Mutational analysis of a minibinder designed against a Paludibaculum gamma-glutamylcyclotransferase

The target was a gamma-glutamylcyclotransferase from Paludibaculum, or possibly one domain of it, and the binder was a helical miniprotein of 93 residues.

Target sequence: MATFETEFLFVYGTLMSGVDNQWSLRLWRACGQPSEAKVPGRLYTLGGYPGMKDPLDGEAAWVHGQLAQLPDSPALLADLDAYEGDEFVRLRRTATLRDGRIVPVQVYMYQPEVDENQRIWSGRFTFAQ

Starting binder sequence: MSEEERRERRRKVREILREMKRIKDAAEAAKAAGEETFEGFDPVYFYKLAHRGLRLAVDPADFERLKEIARAVLPIMDVEPFIERELEKLLAQ

Predicted starting complex, target first:
């Protein structure tokens, strides 16, 4: 079966629409309107930005964020990867939209160990911490 | 930690130091021109560099150099209060 390279990126931190740093603005200028979504996972504060981990086996934990429909632009993805840094690896996961649809997404997953005291139990990152 | 891991962490920290130094030099130039920022300065990105560098550092000299650069940039750039507080906490460890 032939597949098209329509890709979604799930963002849950500094790249979300409304944050309005130069990187989030560049992303959304290229991608159009965000869609609200959630992905199974655990969210942690790293101080000035968040990091996402997979949930534990059987854990019902969600990270809330936005979907960006990426253009066919390898250069954009390469720039985003460089901006996020090698603490994050962009991996495939599944997202659930508000209407219940389930779609494949790419998401930046934080690789270093975290302290559970850094957990954001709501699964939603805000800058007013 | 293996010797290979230690070498890779040193390499990454040196790359971070180079980028942070570039930002510091730009910040000092902006200050000398009477400005509080420069085009392309991103406080969150700078915080991420400092945070990652301090986590990866294996040599005491690199650890101190990372802190030194962050301390030099913080008072001369227009950094929003949230990021300023997070940087101060990071530098206090």
């Amino acid at each position: 079966m032939a597949t098209f390279e329509t890709e979604f990126l799930f963002v849950y931190g500094t790249l979300m629409s409304g944050v309005d740093n130069q990187w989030s603005l560049r992303l959304w200028r290229a991608c159009g309107q965000p869609s609200e979504a959630k992905v199974p996972g655990r969210l942690y504060t790293l101080g000035g930005y968040p990091g996402m981990k997979d949930p534990l086996d059987g854990e019902a934990a969600w990270v809330h964020g936005q979907l960006a429909q990426l253009p066919d632009s390898p250069a954009l993805l390469a720039d985003l990867d460089a901006y996020e840094g090698d603490e994050f690896v962009r991996l495939r996961r599944t997202a659930t939209l508000r209407d219940g649809r389930i779609v494949p997404v790419q998401v930046y997953m934080y690789q270093p160990e975290v302290d559970e005291n850094q957990r954001i139990w709501s699964g939603r990152f805000t800058f007013a911490q | 930690m293996s010797e290979e891991e230690r070498r890779e962490r040193r390499r990454k920290v040196r790359e971070i130091l180079r980028e942070m130094k570039r930002i510091k030099d730009a910040a000092e130039a902006a200050k000398a021109a009477g400005e509080e920022t420069f085009e392309g300065f991103d406080p969150v990105y700078f915080y991420k560099l400092a945070h990652r560098g301090l986590r990866l550092a294996v040599d005491p000299a690199d650890f101190e150099r990372l802190k030194e650069i962050a301390r030099a940039v913080l008072p001369i750039m227009d950094v929003e209060p949230f990021i300023e507080r997070e940087l101060e906490k990071l530098l206090a460890q």

The site on the target consisted mostly of loops. It included a patch around T14, Q22 and W23, a glycine-rich loop from L46 to Y49, an acidic stretch (E84, D86 and E87) following Y83, and the tail around F127. The starting binder faced it mainly with helix 2, supported by helices 1 and 4 and a loop.

Every structure and outcome described here was computed, and none was measured. Each variant carried mutations in the binder and was compared with the current lead from which it was made, initially the starting design.

1. This variant combined V to I at position 44 with V to F at position 79. V44, in helix 2, rested against target T14, while the loop residue V79 had no stable contact. The pair was predicted to be beneficial and became the current lead. I44 reached target F127 as well as T14. Elsewhere, binder D42 gained a hydrogen bond to the backbone of target Q22, and binder Y45 and K48 gained contacts with target W23 and Y83, respectively. Isoleucine's extra carbon may have improved packing, but F79 could also have contributed, despite making no lasting contact.

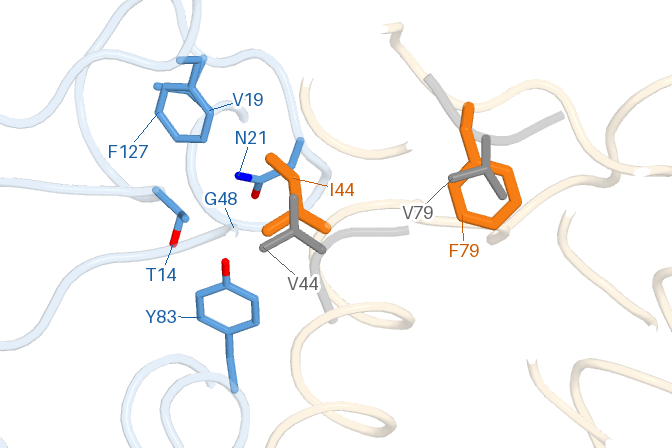
V to I at position 44 and V to F at position 79, with old side chains in gray, new ones in orange, and target residues including T14 and F127 in blue. Each close-up shows one of several predicted models, with close polar atoms joined by dashes; the text follows the consensus of the predictions, so the two can differ.

2. In helix 2, Y to F at position 45 accompanied Y to I at position 47. Y45 had touched target W23 and Y83, and Y47 had lain along target G47 to Y49, hydrogen bonding to the backbone of L46 and G48. The variant ranked far lower. F45 retained only target Y83, I47 merely grazed target G47, and binder D42 and K48 lost target W23 and Y83, respectively. A flat ring probably suits the exposed glycine backbone better than a branched side chain, although either mutation could have caused the decline.

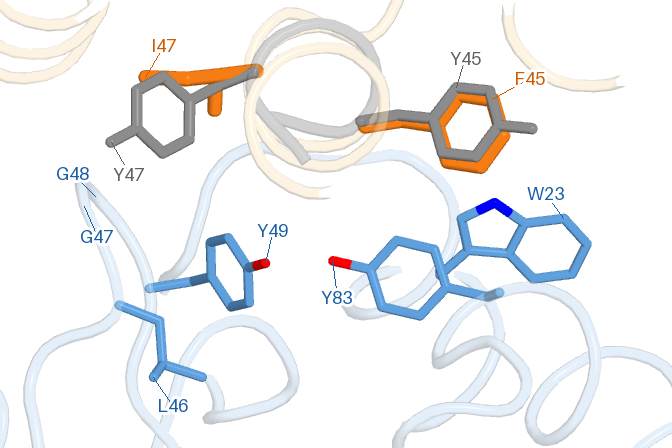
Y to F at position 45 and Y to I at position 47, with target W23, L46 to Y49 and Y83.

3. K to I at position 12 replaced a helix 1 lysine that formed a salt bridge with target D86. The mutation was predicted to be deleterious. I12 hardly reached the aspartate, and the likely cost was the lost charge pair, which a hydrocarbon side chain cannot replace.

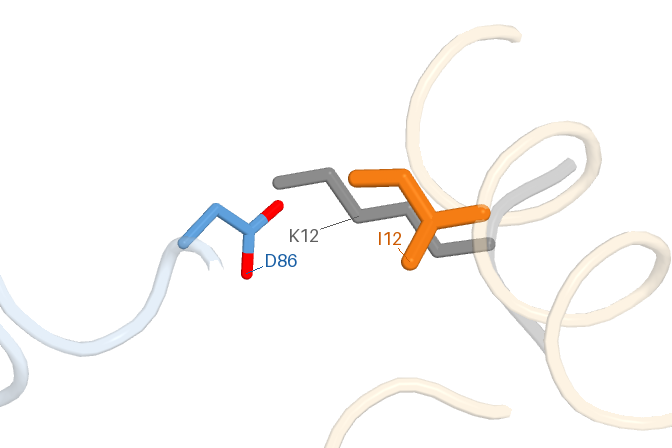
K to I at position 12, with target D86.

4. E to R at position 86 reversed the charge of a helix 4 residue lying against target G47 and G48. This variant ranked far below the current lead and could not be placed reliably on the target. The earlier contacts included no salt bridge to explain this, though arginine may have been too bulky beside the loop.

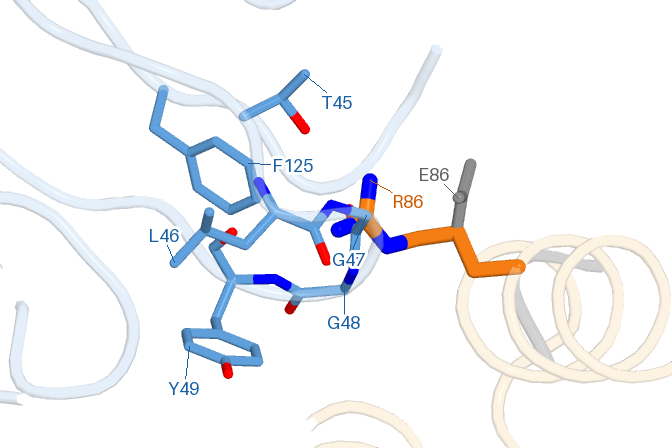
E to R at position 86, overlaid on the earlier design's pose, with target T45 to Y49 and F125.

5. I to K at position 44 was paired with Y to W at position 45. In helix 2, I44 had contacted target T14 and F127, and Y45 had contacted target W23 and Y83. The combination was predicted to be strongly deleterious, and no dependable binding arrangement emerged. A charge in a largely nonpolar contact, an oversized ring, or both may have been responsible.

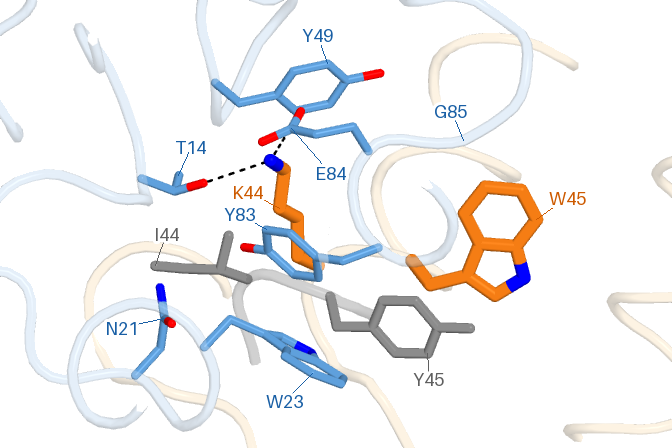
I to K at position 44 and Y to W at position 45, with target residues including T14, W23 and Y83.

6. K to E at position 12 put an acid in place of the helix 1 partner of target D86. The variant ranked far lower, and its position on the target was uncertain. The penalty exceeded that of isoleucine, as would be expected if repulsion had been added to the loss of the salt bridge.

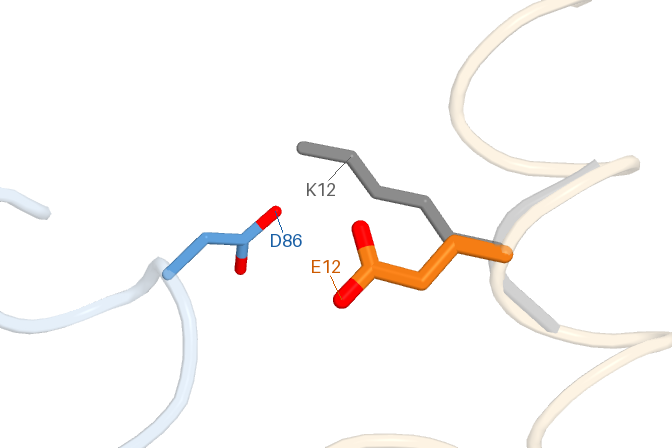
K to E at position 12, overlaid on the earlier design's pose, with target D86.

7. R to I at position 52 was made together with E to P at position 86. R52, in helix 2, had formed a salt bridge with target D86 and touched target E87, while binder E86 had met target G47 and G48. The predicted effect was strongly deleterious, with no well-defined complex. Isoleucine removed a complementary charge and proline may have distorted helix 4, but their effects could not be separated.

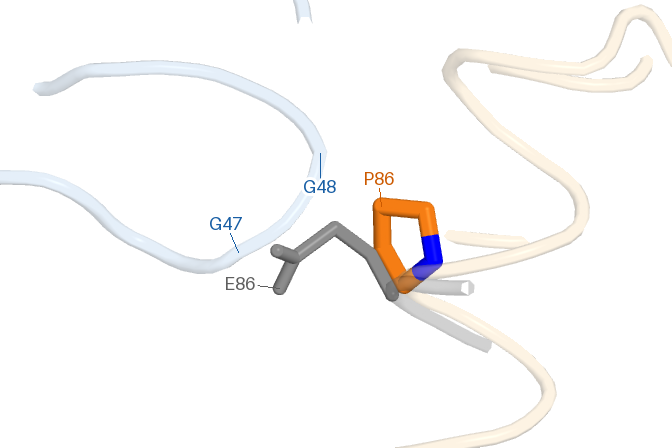
E to P at position 86, with target G47 and G48.

8. This variant carried H to K at position 51 and E to R at position 86. H51, in helix 2, had both touched and hydrogen bonded to target L46 and Y49, and binder E86 had adjoined the glycines between them. It ranked far lower and gave no trustworthy placement. Because R86 alone had already done the same, the result said little about K51.

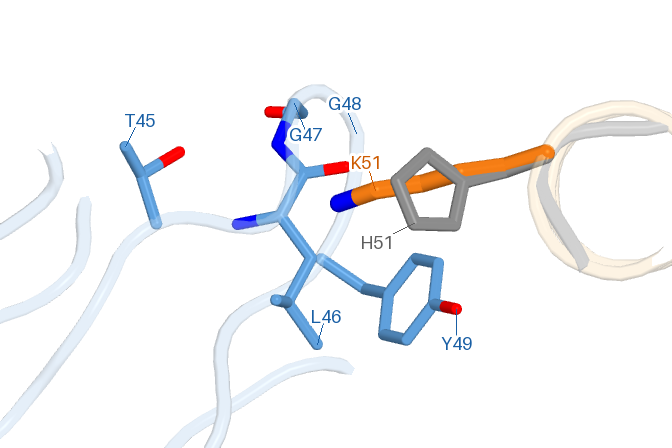
H to K at position 51, overlaid on the earlier design's pose, with target T45 to Y49.

9. Y to F at position 45, now made alone, removed the hydroxyl from the ring contacting target W23 and Y83. The mutation was predicted to be strongly deleterious, leaving the binding mode unresolved. The hydroxyl therefore appeared important, although no hydrogen bond had been identified to explain why. This mutation could also have been enough to account for variant 2.

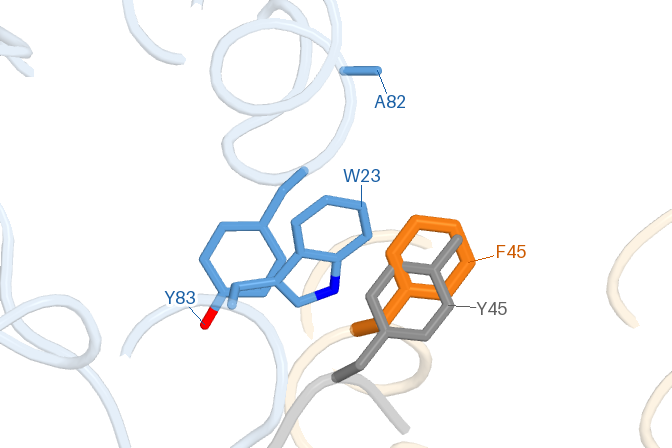
Y to F at position 45, with target W23, A82 and Y83.

10. R to L at position 85 altered a helix 4 residue that only brushed target Q129. The variant ranked far lower, without a reliable model of the complex. So marginal a contact did not explain the loss, which may instead have reflected altered surface charge or an exposed hydrophobic group.

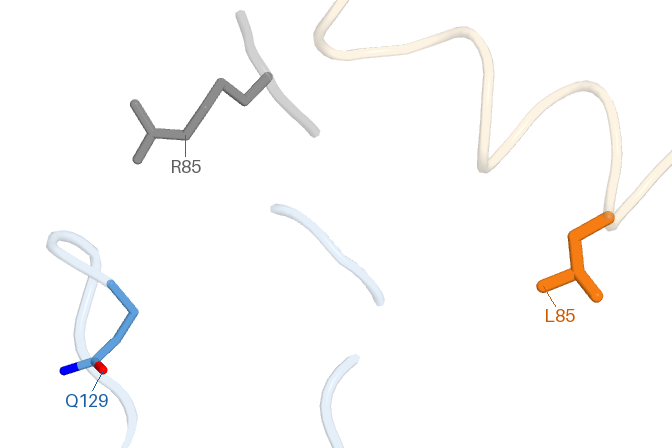
R to L at position 85, overlaid on the earlier design's pose, with target Q129.

11. F to L at position 82 shortened a helix 4 side chain that sat against target G48, F125 and F127. This was predicted to be strongly deleterious, and the binder's orientation became uncertain. Since leucine is also hydrophobic, the size or aromatic face of the ring probably mattered beside the target's phenylalanines.

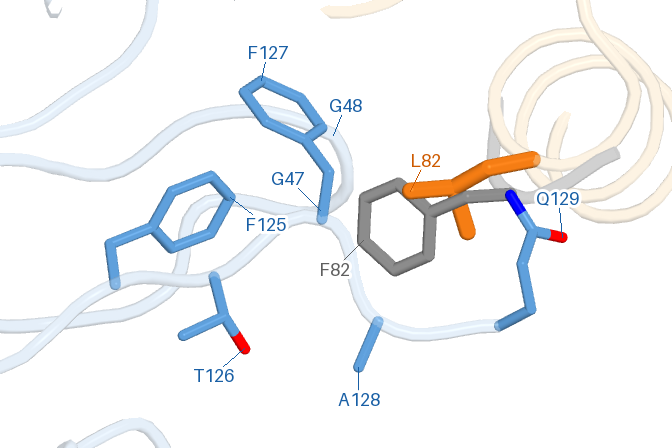
F to L at position 82, with target G47, G48 and F125 to Q129.

12. K to R at position 12 was combined with I to K at position 44. K12 had paired with target D86, and I44 had touched target T14 and F127. The variant ranked far lower and yielded no credible interface. Arginine preserves the positive charge, so suspicion fell on K44, shared with variant 5, although neither mutation was tested alone.

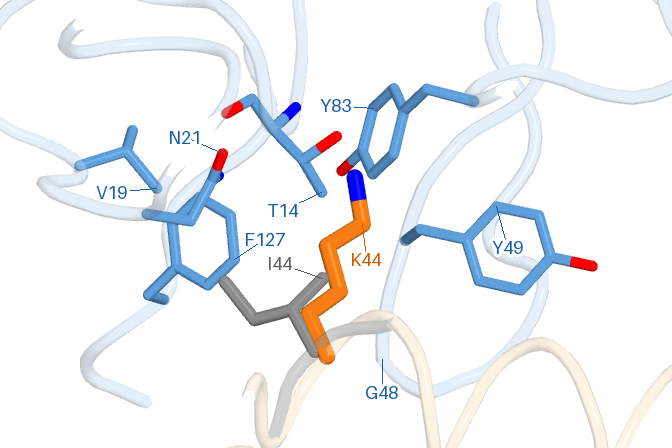
I to K at position 44, overlaid on the earlier design's pose, with target residues including T14, N21 and F127.

13. In helix 2, Y to L at position 45 accompanied R to Y at position 52. Y45 had contacted target W23 and Y83, and R52 had engaged target D86 and E87. The pair was predicted to be deleterious. L45 kept only target Y83, and Y52 lay against both acids without a salt bridge. Binder D42 also lost target W23, and binder H51 lost target L46. These losses plausibly explained the decline, but not why it was milder than with F45 alone.

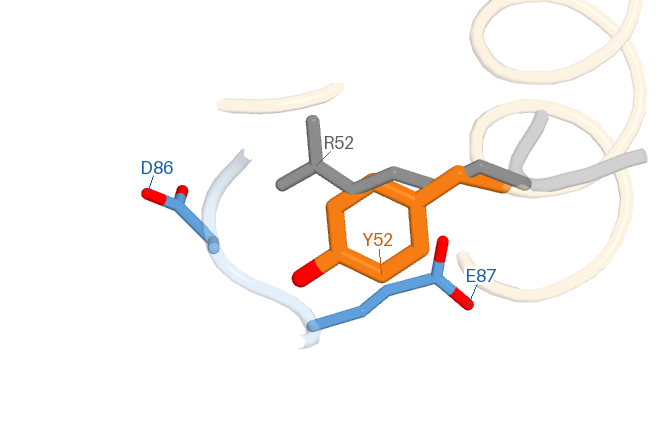
R to Y at position 52, with target D86 and E87.

14. K to R at position 12 was paired with D to I at position 42. K12 had bridged to target D86, while the loop residue D42 had touched target W23 and hydrogen bonded to the backbone of target Q22. The variant ranked far lower, and its contacts could not be assigned with confidence. Isoleucine's inability to form a side-chain hydrogen bond offered one explanation, but R12, also present in variant 12, could not be excluded.

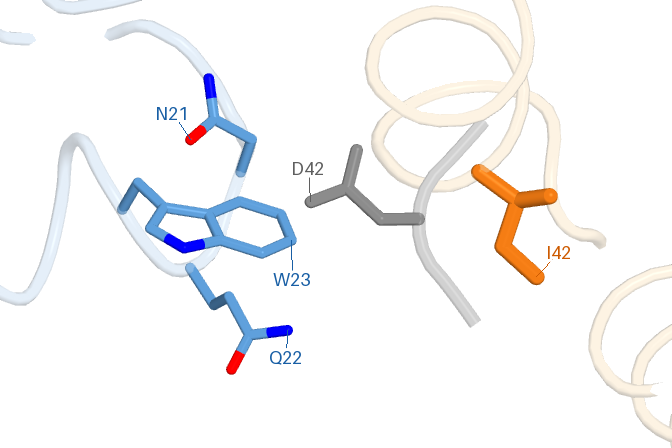
D to I at position 42, with target N21, Q22 and W23.

15. This variant joined Y to F at position 47 with F to E at position 82. Y47 had covered and hydrogen bonded to the target's glycine-rich loop, and F82 had met target G48, F125 and F127. It ranked lower. F47 preserved the packing without the hydrogen bonds, while E82 made only glancing contact with target F127 and A128. The missing hydroxyl, the exchange of a ring for a charge, or both probably accounted for the result.

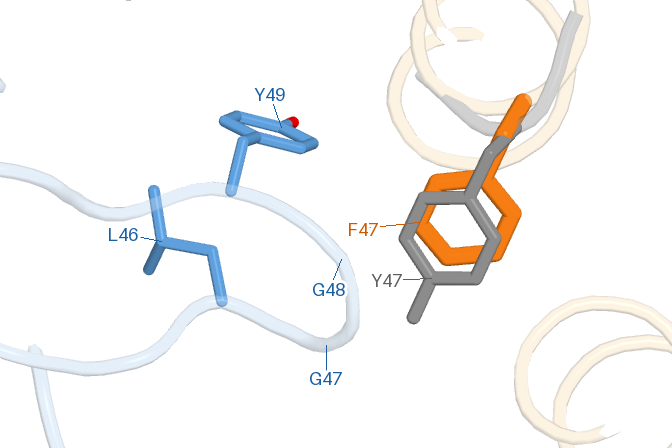
Y to F at position 47, with target L46 to Y49.

16. D to H at position 42 was combined with F to Y at position 82. D42 had engaged target Q22 and W23, and F82 had touched target G48, F125 and F127. The combination was predicted to be deleterious. H42 kept the aspartate's contacts and added packing with target N21 and a further hydrogen bond to Q22, but binder G40 lost its own bond to that glutamine. Y82 touched target F127 and A128, leaving G48 and F125. The losses may have outweighed the gains, though neither mutation was isolated.

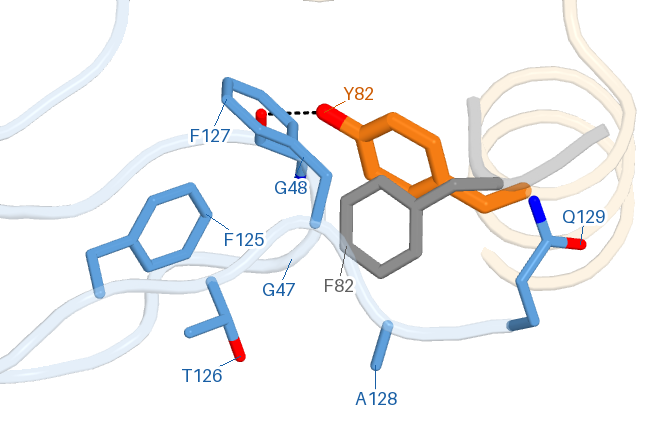
F to Y at position 82, with target G47, G48 and F125 to Q129.

17. E to K at position 84 reversed the charge of a binder residue in helix 4 that had no persistent target contact. The variant ranked far higher and became the current lead. K84 likewise stayed clear of the target, while binder I44 gained target N21 and binder F82 lost target F125. These small shifts did not explain the improvement. The lysine may have acted through longer-range attraction to the acidic target or through interactions within the binder.

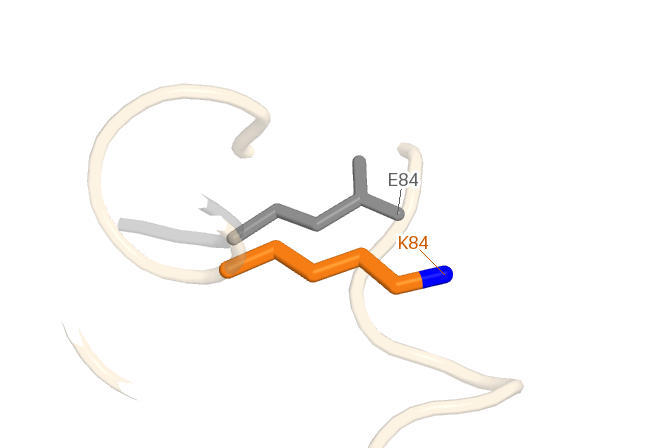
E to K at position 84 of the binder, with no target residue near enough to be drawn.

Variant 17 was the best design overall, ranking far above the start with a confidently predicted interface. It carried V to I at position 44, V to F at position 79 and E to K at position 84.

Final binder sequence: MSEEERRERRRKVREILREMKRIKDAAEAAKAAGEETFEGFDPIYFYKLAHRGLRLAVDPADFERLKEIARAVLPIMDFEPFIKRELEKLLAQ

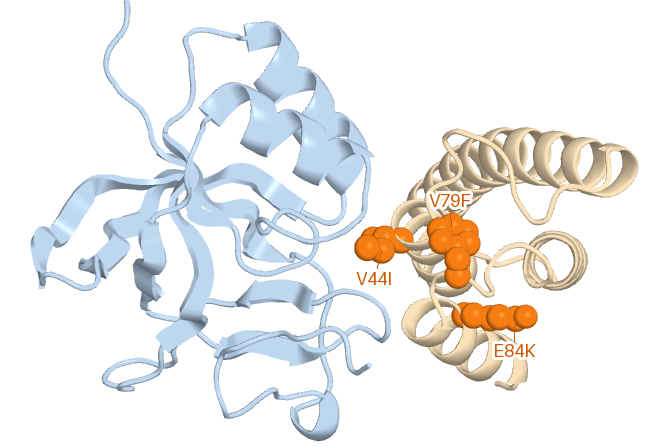
The final complex, with the target in pale blue, the binder in pale orange and side chains that differ from the start as orange spheres.

The predictions favored a binder that met the target's acidic stretch with positive charges: K12 and R52 against target D86, K48 against target E84, and R55 against target E87. Along the target's glycine-rich loop, they favored keeping the hydrogen-bonding rings of binder Y47 and H51, with binder E86 alongside. Nonpolar packing came from binder I44 against target T14 and F127, Y45 against target W23 and Y83, and F82 and I83 against target F127. Binder G40 and D42 added hydrogen bonds to target Q22, and outside the interface lysine was preferred to glutamate at binder position 84.

The clearest changes to avoid in the binder, according to single-mutation predictions, were isoleucine or glutamate at position 12, phenylalanine at 45, leucine at 82 or 85, and arginine at 86. Lysine at 44 and replacements of D42, Y47 or R52 also appeared unfavorable, but that evidence came only from paired mutations.